# Designing a minibinder against ClpS

The target was ClpS from Bacteroidota, an adaptor that delivers proteins to the Clp protease.

Target sequence: MTHYFSNILRDQESPKINPKELEQIDVLEEKEHQIILYNDDVNTFEHVIDCLVKICEHNYLQAEQCAYIVHHSGKCSVKTGSLDELVPKCNALLEEGLSAEVV

Starting binder, 87 residues: DMREAMKEFRKMSDKEKEEMMQKYKKEMEKMLKELKAQGKKAAGKAKILEKLLERMEEIIKSPGNLVRKLAMVRNLLSIGRRIYLSN

The two are predicted to dock like this:
Amino acid sequence: MTHYFSNILRDQESPKINPKELEQIDVLEEKEHQIILYNDDVNTFEHVIDCLVKICEHNYLQAEQCAYIVHHSGKCSVKTGSLDELVPKCNALLEEGLSAEVV
Amino acid sequence: DMREAMKEFRKMSDKEKEEMMQKYKKEMEKMLKELKAQGKKAAGKAKILEKLLERMEEIIKSPGNLVRKLAMVRNLLSIGRRIYLSN
């Protein structure tokens, strides 16, 4: 269990672990989430592509297509996954100056 | 949405951005207190919000661009709100 939130669960493997508590945490963390990237007037096309490749693990063509969609449609889903995976990636996108959020 | 939020953040003074981050932190703390008051049935949600709040505090204290920090803090609050309201 190497996920960001699962470290809390592993540290709490004492006798007080409640099956309902474990199930509730698992459901909330394992539910499929998305990172939505929004268009903005600040970032160059090339910067967006570079961020998607290095942070969201896109290949170049995928990143270019997402950047195009963001530009023309206003937003694009750029990664799906668990909260454990997406929170750090979304914060990395925000740190690079992109307008992104987890939904 | 975050696009519109970041446009507004760029218009804010540094003091306003710092105050907004504290307001977001306080909202997360309030939700966490309410979850803890529900006891064992909300313990899973409370543990998740505790971790989000710790990350929020780290971001607030860190050096860096205030617009980007405020966006990251708001993103964590948005996640916390969704967890707080989930069934």

The site combined a target helix bearing N91, L94 and E95, a strand running from S99 to V103, and nearby Y38. The binder met it with helices 1, 3 and 4. All structures and binding effects described here were computed, not measured in a laboratory. Each trial altered the working design, meaning the best binder up to that point.

## Trial 1: M6->K and M72->Q

From what the model says, M6->K with M72->Q likely enhanced binding. In helix 1, M6 had only rested against target S99, whereas lysine also hydrogen-bonded to it and to the backbone of G97 and L98. In helix 4, Q72 kept methionine's packing on target N91 and L94 while adding hydrogen bonds to E95 and the N91 backbone. Hydrogen-bond donors seemed to suit these oxygen-rich spots, though neither was tested alone. Both entered the working design.

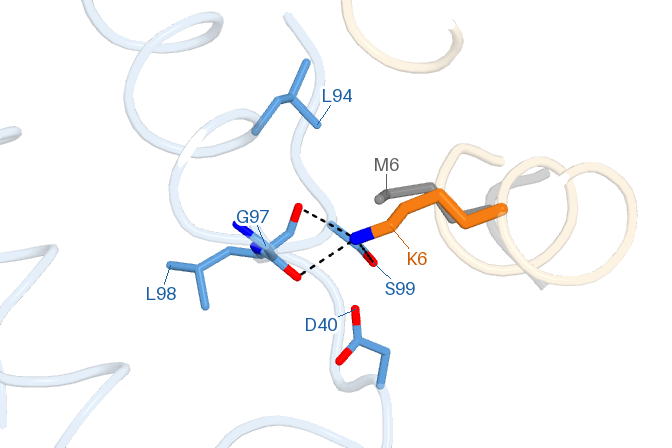
M6->K near target G97, L98 and S99, with the old side chain gray, the new one orange and target residues blue. The close-ups each come from a single predicted structure, whose polar contacts are dashed; the text goes by what most predictions agree on, which may be fewer bonds.

## Trial 2: I48->H and Q72->E

As for I48->H with Q72->E, the binder ended up with far worse predicted binding and no reliable placement. I48, in helix 3, had packed against target L28, which may suit a polar ring poorly. Glutamate at 72 gave up glutamine's donor group and could have repelled target E95. The pair was discarded.

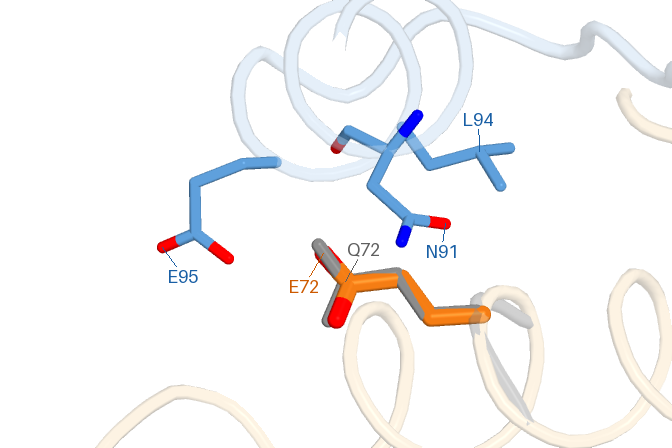
Q72->E laid onto the earlier design's pose, beside target N91, L94 and E95.

## Trial 3: D1->Q and K40->A

D1->Q with K40->A probably impaired binding severely, according to the prediction. The N-terminal D1 had packed against target Y38, but glutamine only grazed Y38 and E101. Position 40, in helix 3, brushed target E21 either way. Elsewhere, binder K51 lost its salt bridge to target D84, while binder A71 gained packing on L94. Neither substitution was kept.

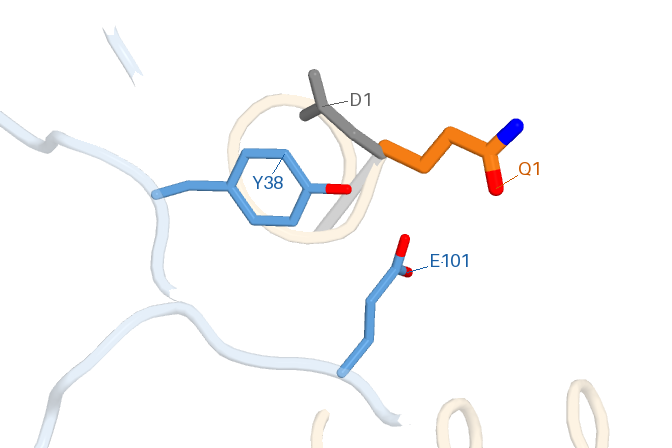
D1->Q near target Y38 and E101.

## Trial 4: K47->E and I79->N

With K47->E and I79->N, the binder was predicted to hold the target far less firmly, and its position became uncertain. K47, in helix 3, had scarcely reached target I8. I79, in helix 4, had nestled against target L83 and V102, so putting a polar amide on that hydrophobic patch was the likelier cause. Both were dropped.

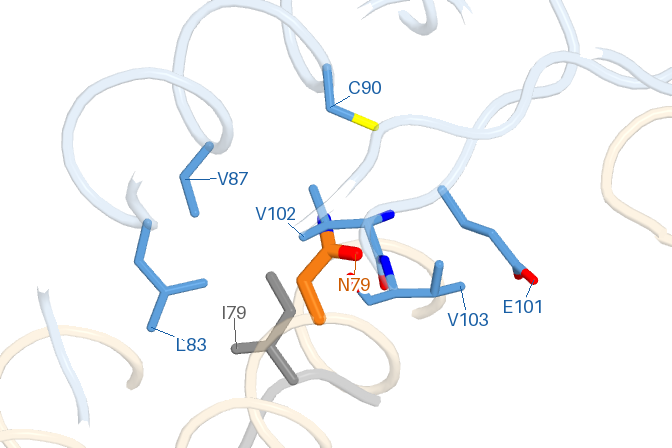
I79->N laid onto the earlier design's pose, near target L83, V87 and V102.

## Trial 5: S62->K

From what the model says, S62->K likely strengthened binding. This loop serine had no lasting contact with the target, and lysine just reached target E95. Attraction between opposite charges may have helped, though so faint a contact explains little. K62 joined the working design.

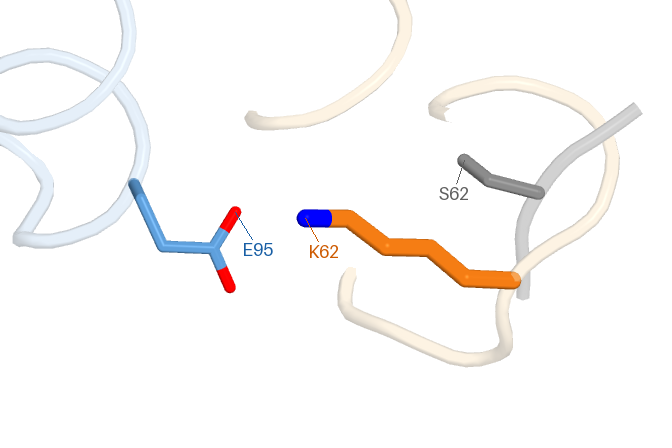
S62->K near target E95.

## Trial 6: K41->R

As for K41->R, predicted binding ended up about as before. The helix 3 lysine had made no stable contact, and arginine, carrying the same charge, merely skimmed target E21. K41 stayed.

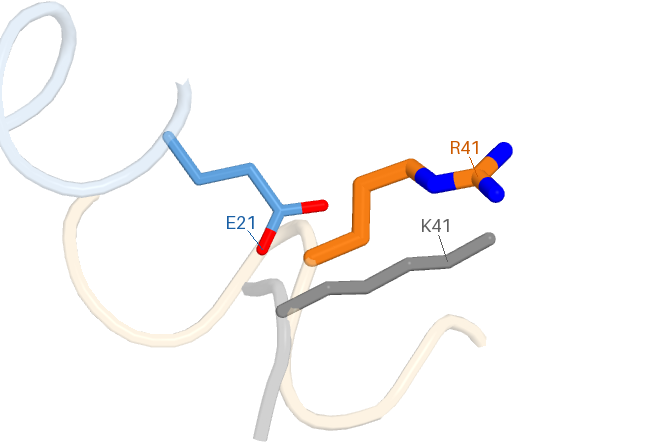
K41->R near target E21.

## Trial 7: I48->N and N75->M

I48->N with N75->M probably weakened binding greatly, since the model could no longer place the binder dependably. I48 had lightly touched target E29 in the working design. N75, in helix 4, had packed on target L94 and hydrogen-bonded to the V102 backbone, a bond methionine's side chain cannot replace. Either change could have been responsible, and both were rejected.

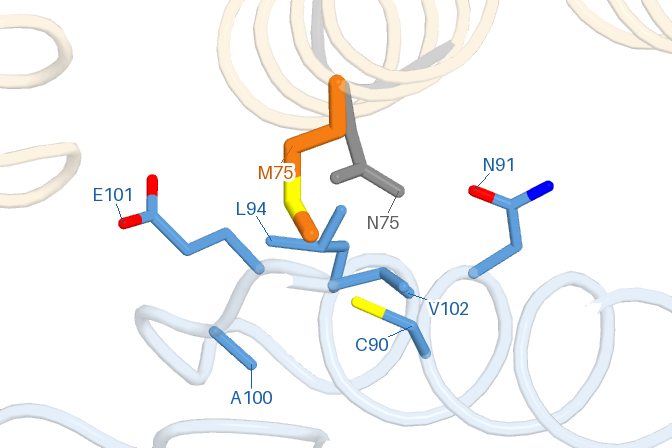
N75->M laid onto the earlier design's pose, near target N91, L94 and V102.

## Trial 8: R3->Q and L52->I

With R3->Q and L52->I, the modelled hold on the target was much weaker, with no trustworthy pose. R3, in helix 1, had lain against target Y38, while L52, in helix 3, had only grazed target V87. Isoleucine branches close to the backbone and might have disturbed the binder's own packing, but the contacts left the cause open. Neither was retained.

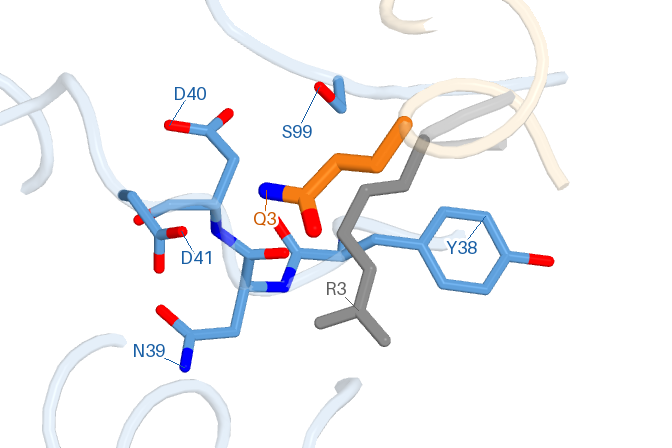
R3->Q laid onto the earlier design's pose, near target Y38, N39 and D40.

## Trial 9: R55->E and R68->K

From what the model says, R55->E with R68->K likely improved binding. In helix 3, position 55 traded packing on target P88 for a hydrogen bond to N91. In helix 4, K68 preserved arginine's packing and backbone hydrogen bond at target E95 but no longer touched G97. Binder N75 also lost its packing on target L94. The gain could not be assigned to either substitution, and both went into the working design.

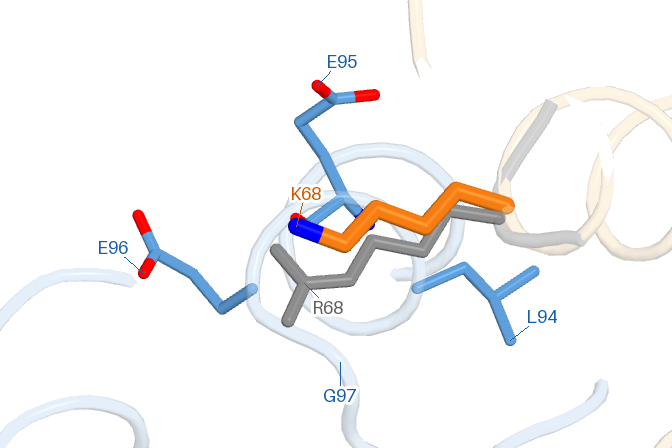
R68->K near target E95 and G97.

## Trial 10: D1->L and K68->R

As for D1->L with K68->R, the binder ended up binding far worse in the prediction. Leucine still packed against target Y38, and arginine kept the E95 interactions while regaining G97, so the contacts did not explain the drop. Earlier working designs had carried R68, which cast some suspicion on losing aspartate, a residue that can stabilize the start of a helix. Both were set aside.

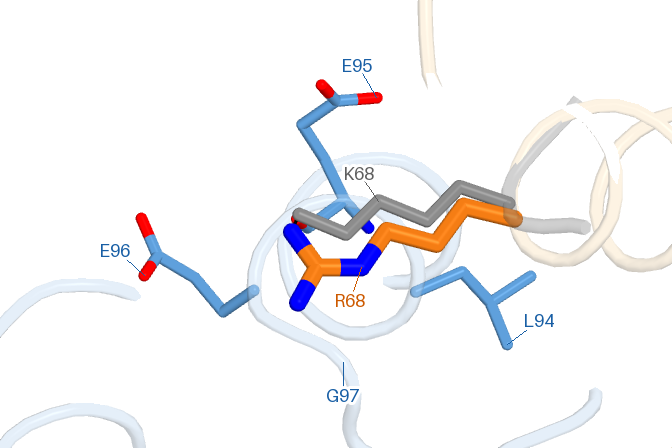
K68->R near target E95 and G97.

## Trial 11: R3->S and K51->A

R3->S with K51->A probably made no difference to predicted binding. Serine gave up arginine's packing on target Y38 and its hydrogen bond to the N39 backbone, leaving only glancing contacts. In helix 3, alanine replaced the salt bridge to target D84 with packing on F5. Both long side chains therefore looked dispensable, unless the effects offset each other. The working design was unchanged.

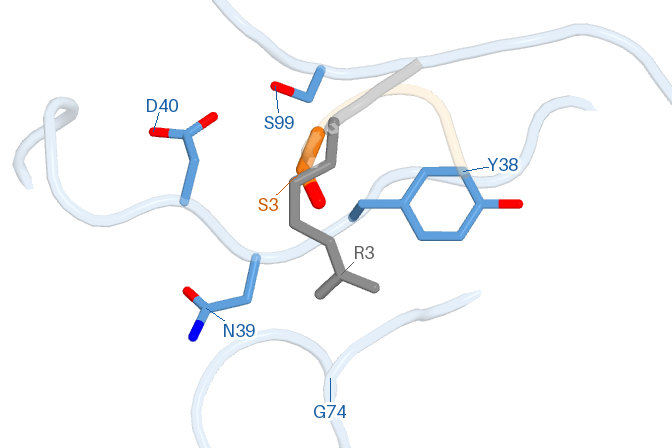
R3->S near target Y38, N39, D40 and S99.

## Trial 12: Q22->K and V67->I

With Q22->K and V67->I, the binder was expected to hold the target about as firmly. Neither position 22 in helix 2 nor position 67 in helix 4 engaged the target consistently, before or after. The pair was not adopted.

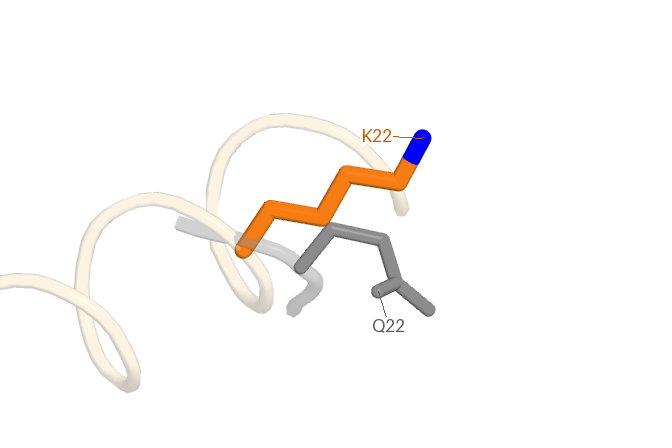
Q22->K, with no target residue close enough to draw.

## Trial 13: D1->K and Q72->L

From what the model says, D1->K with Q72->L likely diminished binding sharply, leaving no credible pose. Lysine reversed the charge beside target Y38, and leucine could not reproduce Q72's hydrogen bonds to target N91 and E95. Yet the starting binder had docked with nonpolar methionine at 72, so leucine's branched shape or the change at position 1 may also have mattered. Both were discarded.

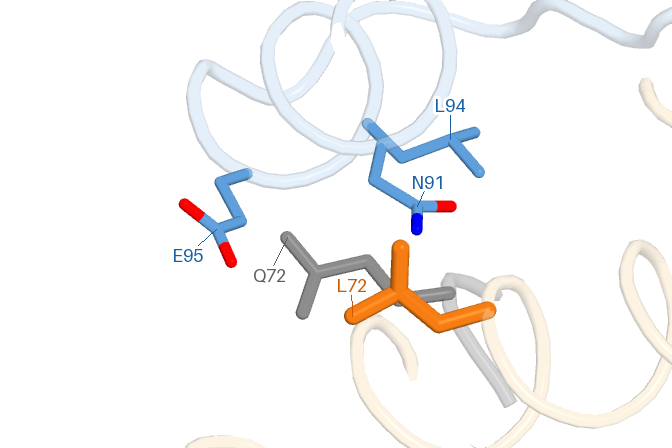
Q72->L beside target N91, L94 and E95.

## Trial 14: R82->W

As for R82->W, the binder ended up with worse predicted binding. R82, in helix 4, had hydrogen-bonded to the target's V102 backbone and packed on V103. Tryptophan lay against target L28, K31 and H33 instead. Binder N75 lost its packing on target E101, and binder E55 switched its hydrogen bond from N91 to Y4. The new packing apparently did not make up for releasing the strand, and R82 stayed.

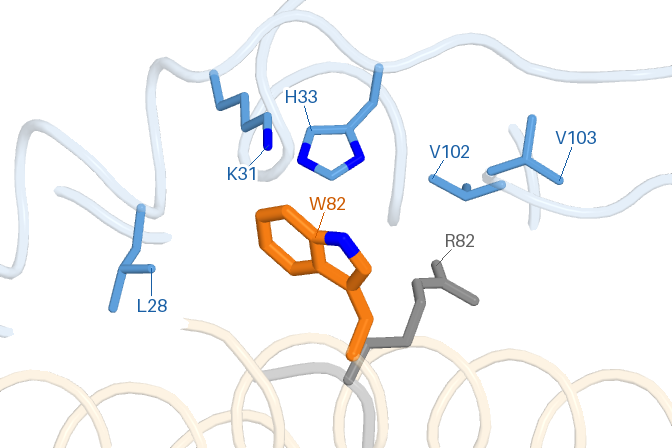
R82->W among target L28, K31, H33, V102 and V103.

## Trial 15: E55->D

E55->D probably left binding unchanged in the model. The shorter aspartate lost the hydrogen bond to target N91 and only brushed V87. That bond thus seemed to matter little, and any benefit at 55 may have come from the negative charge or the removal of arginine. E55 was retained.

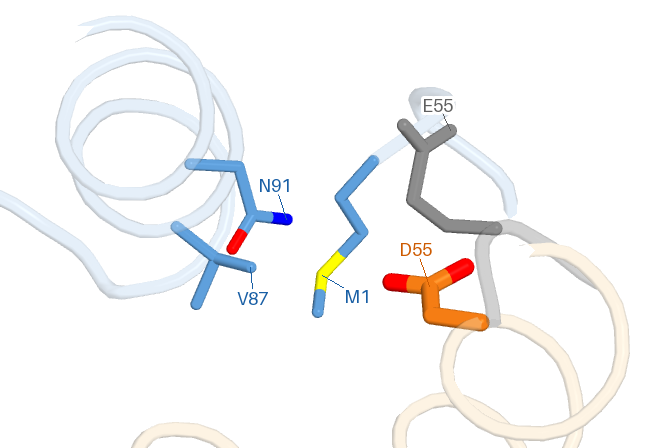
E55->D near target V87 and N91.

## Trial 16: I48->G and L76->I

With I48->G and L76->I, the predicted grip on the target was far weaker. Glycine, which also tends to destabilize helices, abandoned I48's packing on target L28 and E29. Position 76, in helix 4, merely shifted a faint contact from target V87 to N91. The loss at 48 was the more plausible cause, and neither substitution was kept.

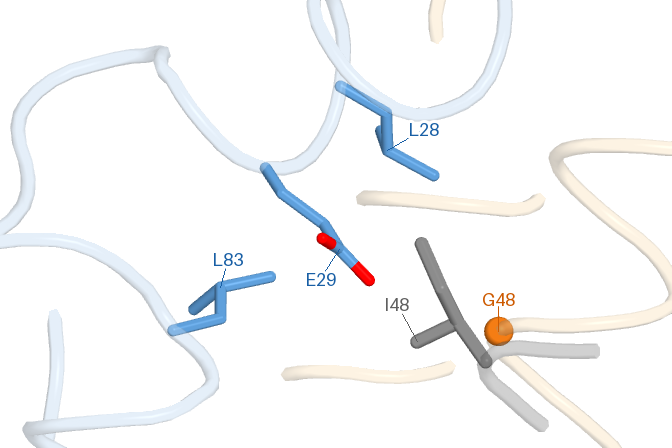
I48->G near target L28, E29 and L83.

## Trial 17: M2->F

From what the model says, M2->F likely reduced binding drastically. In helix 1, M2 had fitted among target Y38, L94, S99, A100 and E101, with its backbone hydrogen-bonded to E101. Phenylalanine lost A100 and E101. Binder D1 and K6 also lost packing and E55 its hydrogen bond, although K40 gained packing on target E21. The rigid ring seemed unable to settle where flexible methionine had, so M2 stayed.

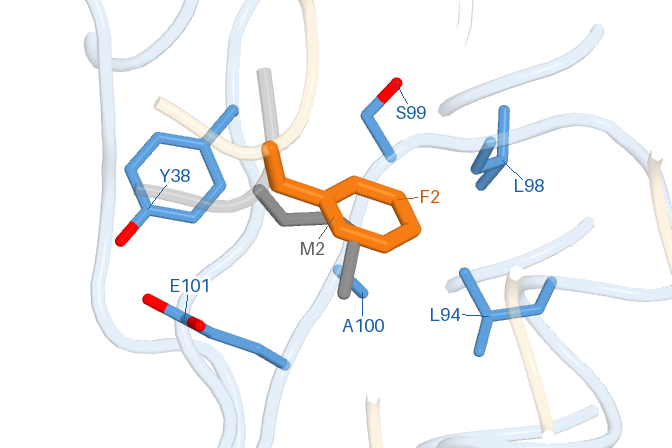
M2->F among target Y38, L94, S99, A100 and E101.

## Trial 18: K41->E and R82->M

As for K41->E with R82->M, computed binding ended up worse. Position 41 remained peripheral, brushing target E21 instead of Q24. M82 packed on target L83 but left V102 and V103. Binder N75 also let go of the strand and E55 of target N91, while the backbone of binder residues 43 to 45 gained hydrogen bonds to target E21. As with tryptophan, a looser hold on the strand offered a likely explanation. Both were rejected.

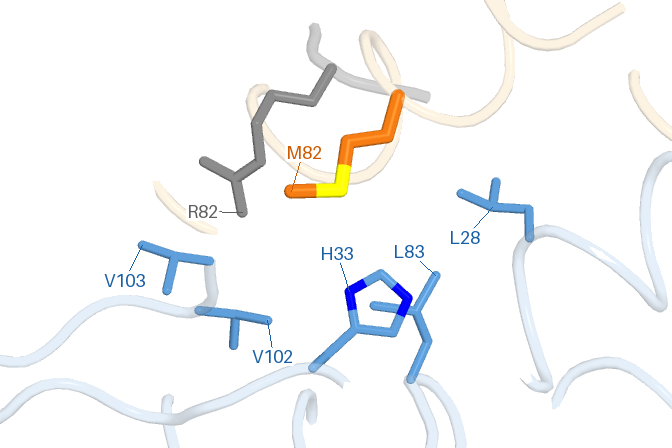
R82->M near target L83, V102 and V103.

## The final design

The best design came from trial 9 and carried M6->K, R55->E, S62->K, R68->K and M72->Q. Its predicted binding was far better than the starting binder's, and its interface was modelled with confidence.

Final sequence: DMREAKKEFRKMSDKEKEEMMQKYKKEMEKMLKELKAQGKKAAGKAKILEKLLEEMEEIIKKPGNLVKKLAQVRNLLSIGRRIYLSN

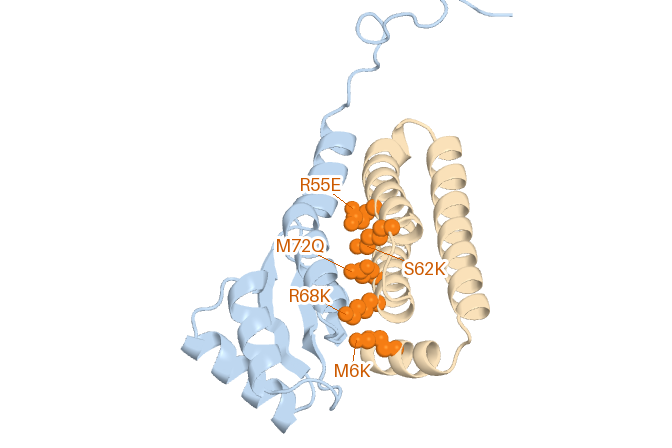
The final complex, with the target pale blue, the binder pale orange and the side chains that differ from the start as orange spheres.

## What this target wants from a binder

The predictions favored flexible methionine at binder position 2, between target Y38, L94 and the strand, and arginine at 82, against target V102 and V103. They also favored lysine at 62, near target E95. These positions had the clearest evidence, from single substitutions.

Paired substitutions supported the rest more tentatively. Hydrogen-bond donors suited the exposed target backbone: binder K6 at G97 and L98, K68 at E95, Q72 at N91 and N75 at V102. Hydrophobic I48 and I79 covered target L28 and the L83/V102 patch, respectively. Aspartate was preferred at 1, either acidic residue served at 55, and positions 3 and 51 accepted small side chains when changed together.

The predictions argued against an aromatic ring at 2 or 82. With less certainty, they also disfavored replacing D1, putting polar residues or glycine at 48, putting asparagine at 79, and removing the side-chain amides at 72 and 75.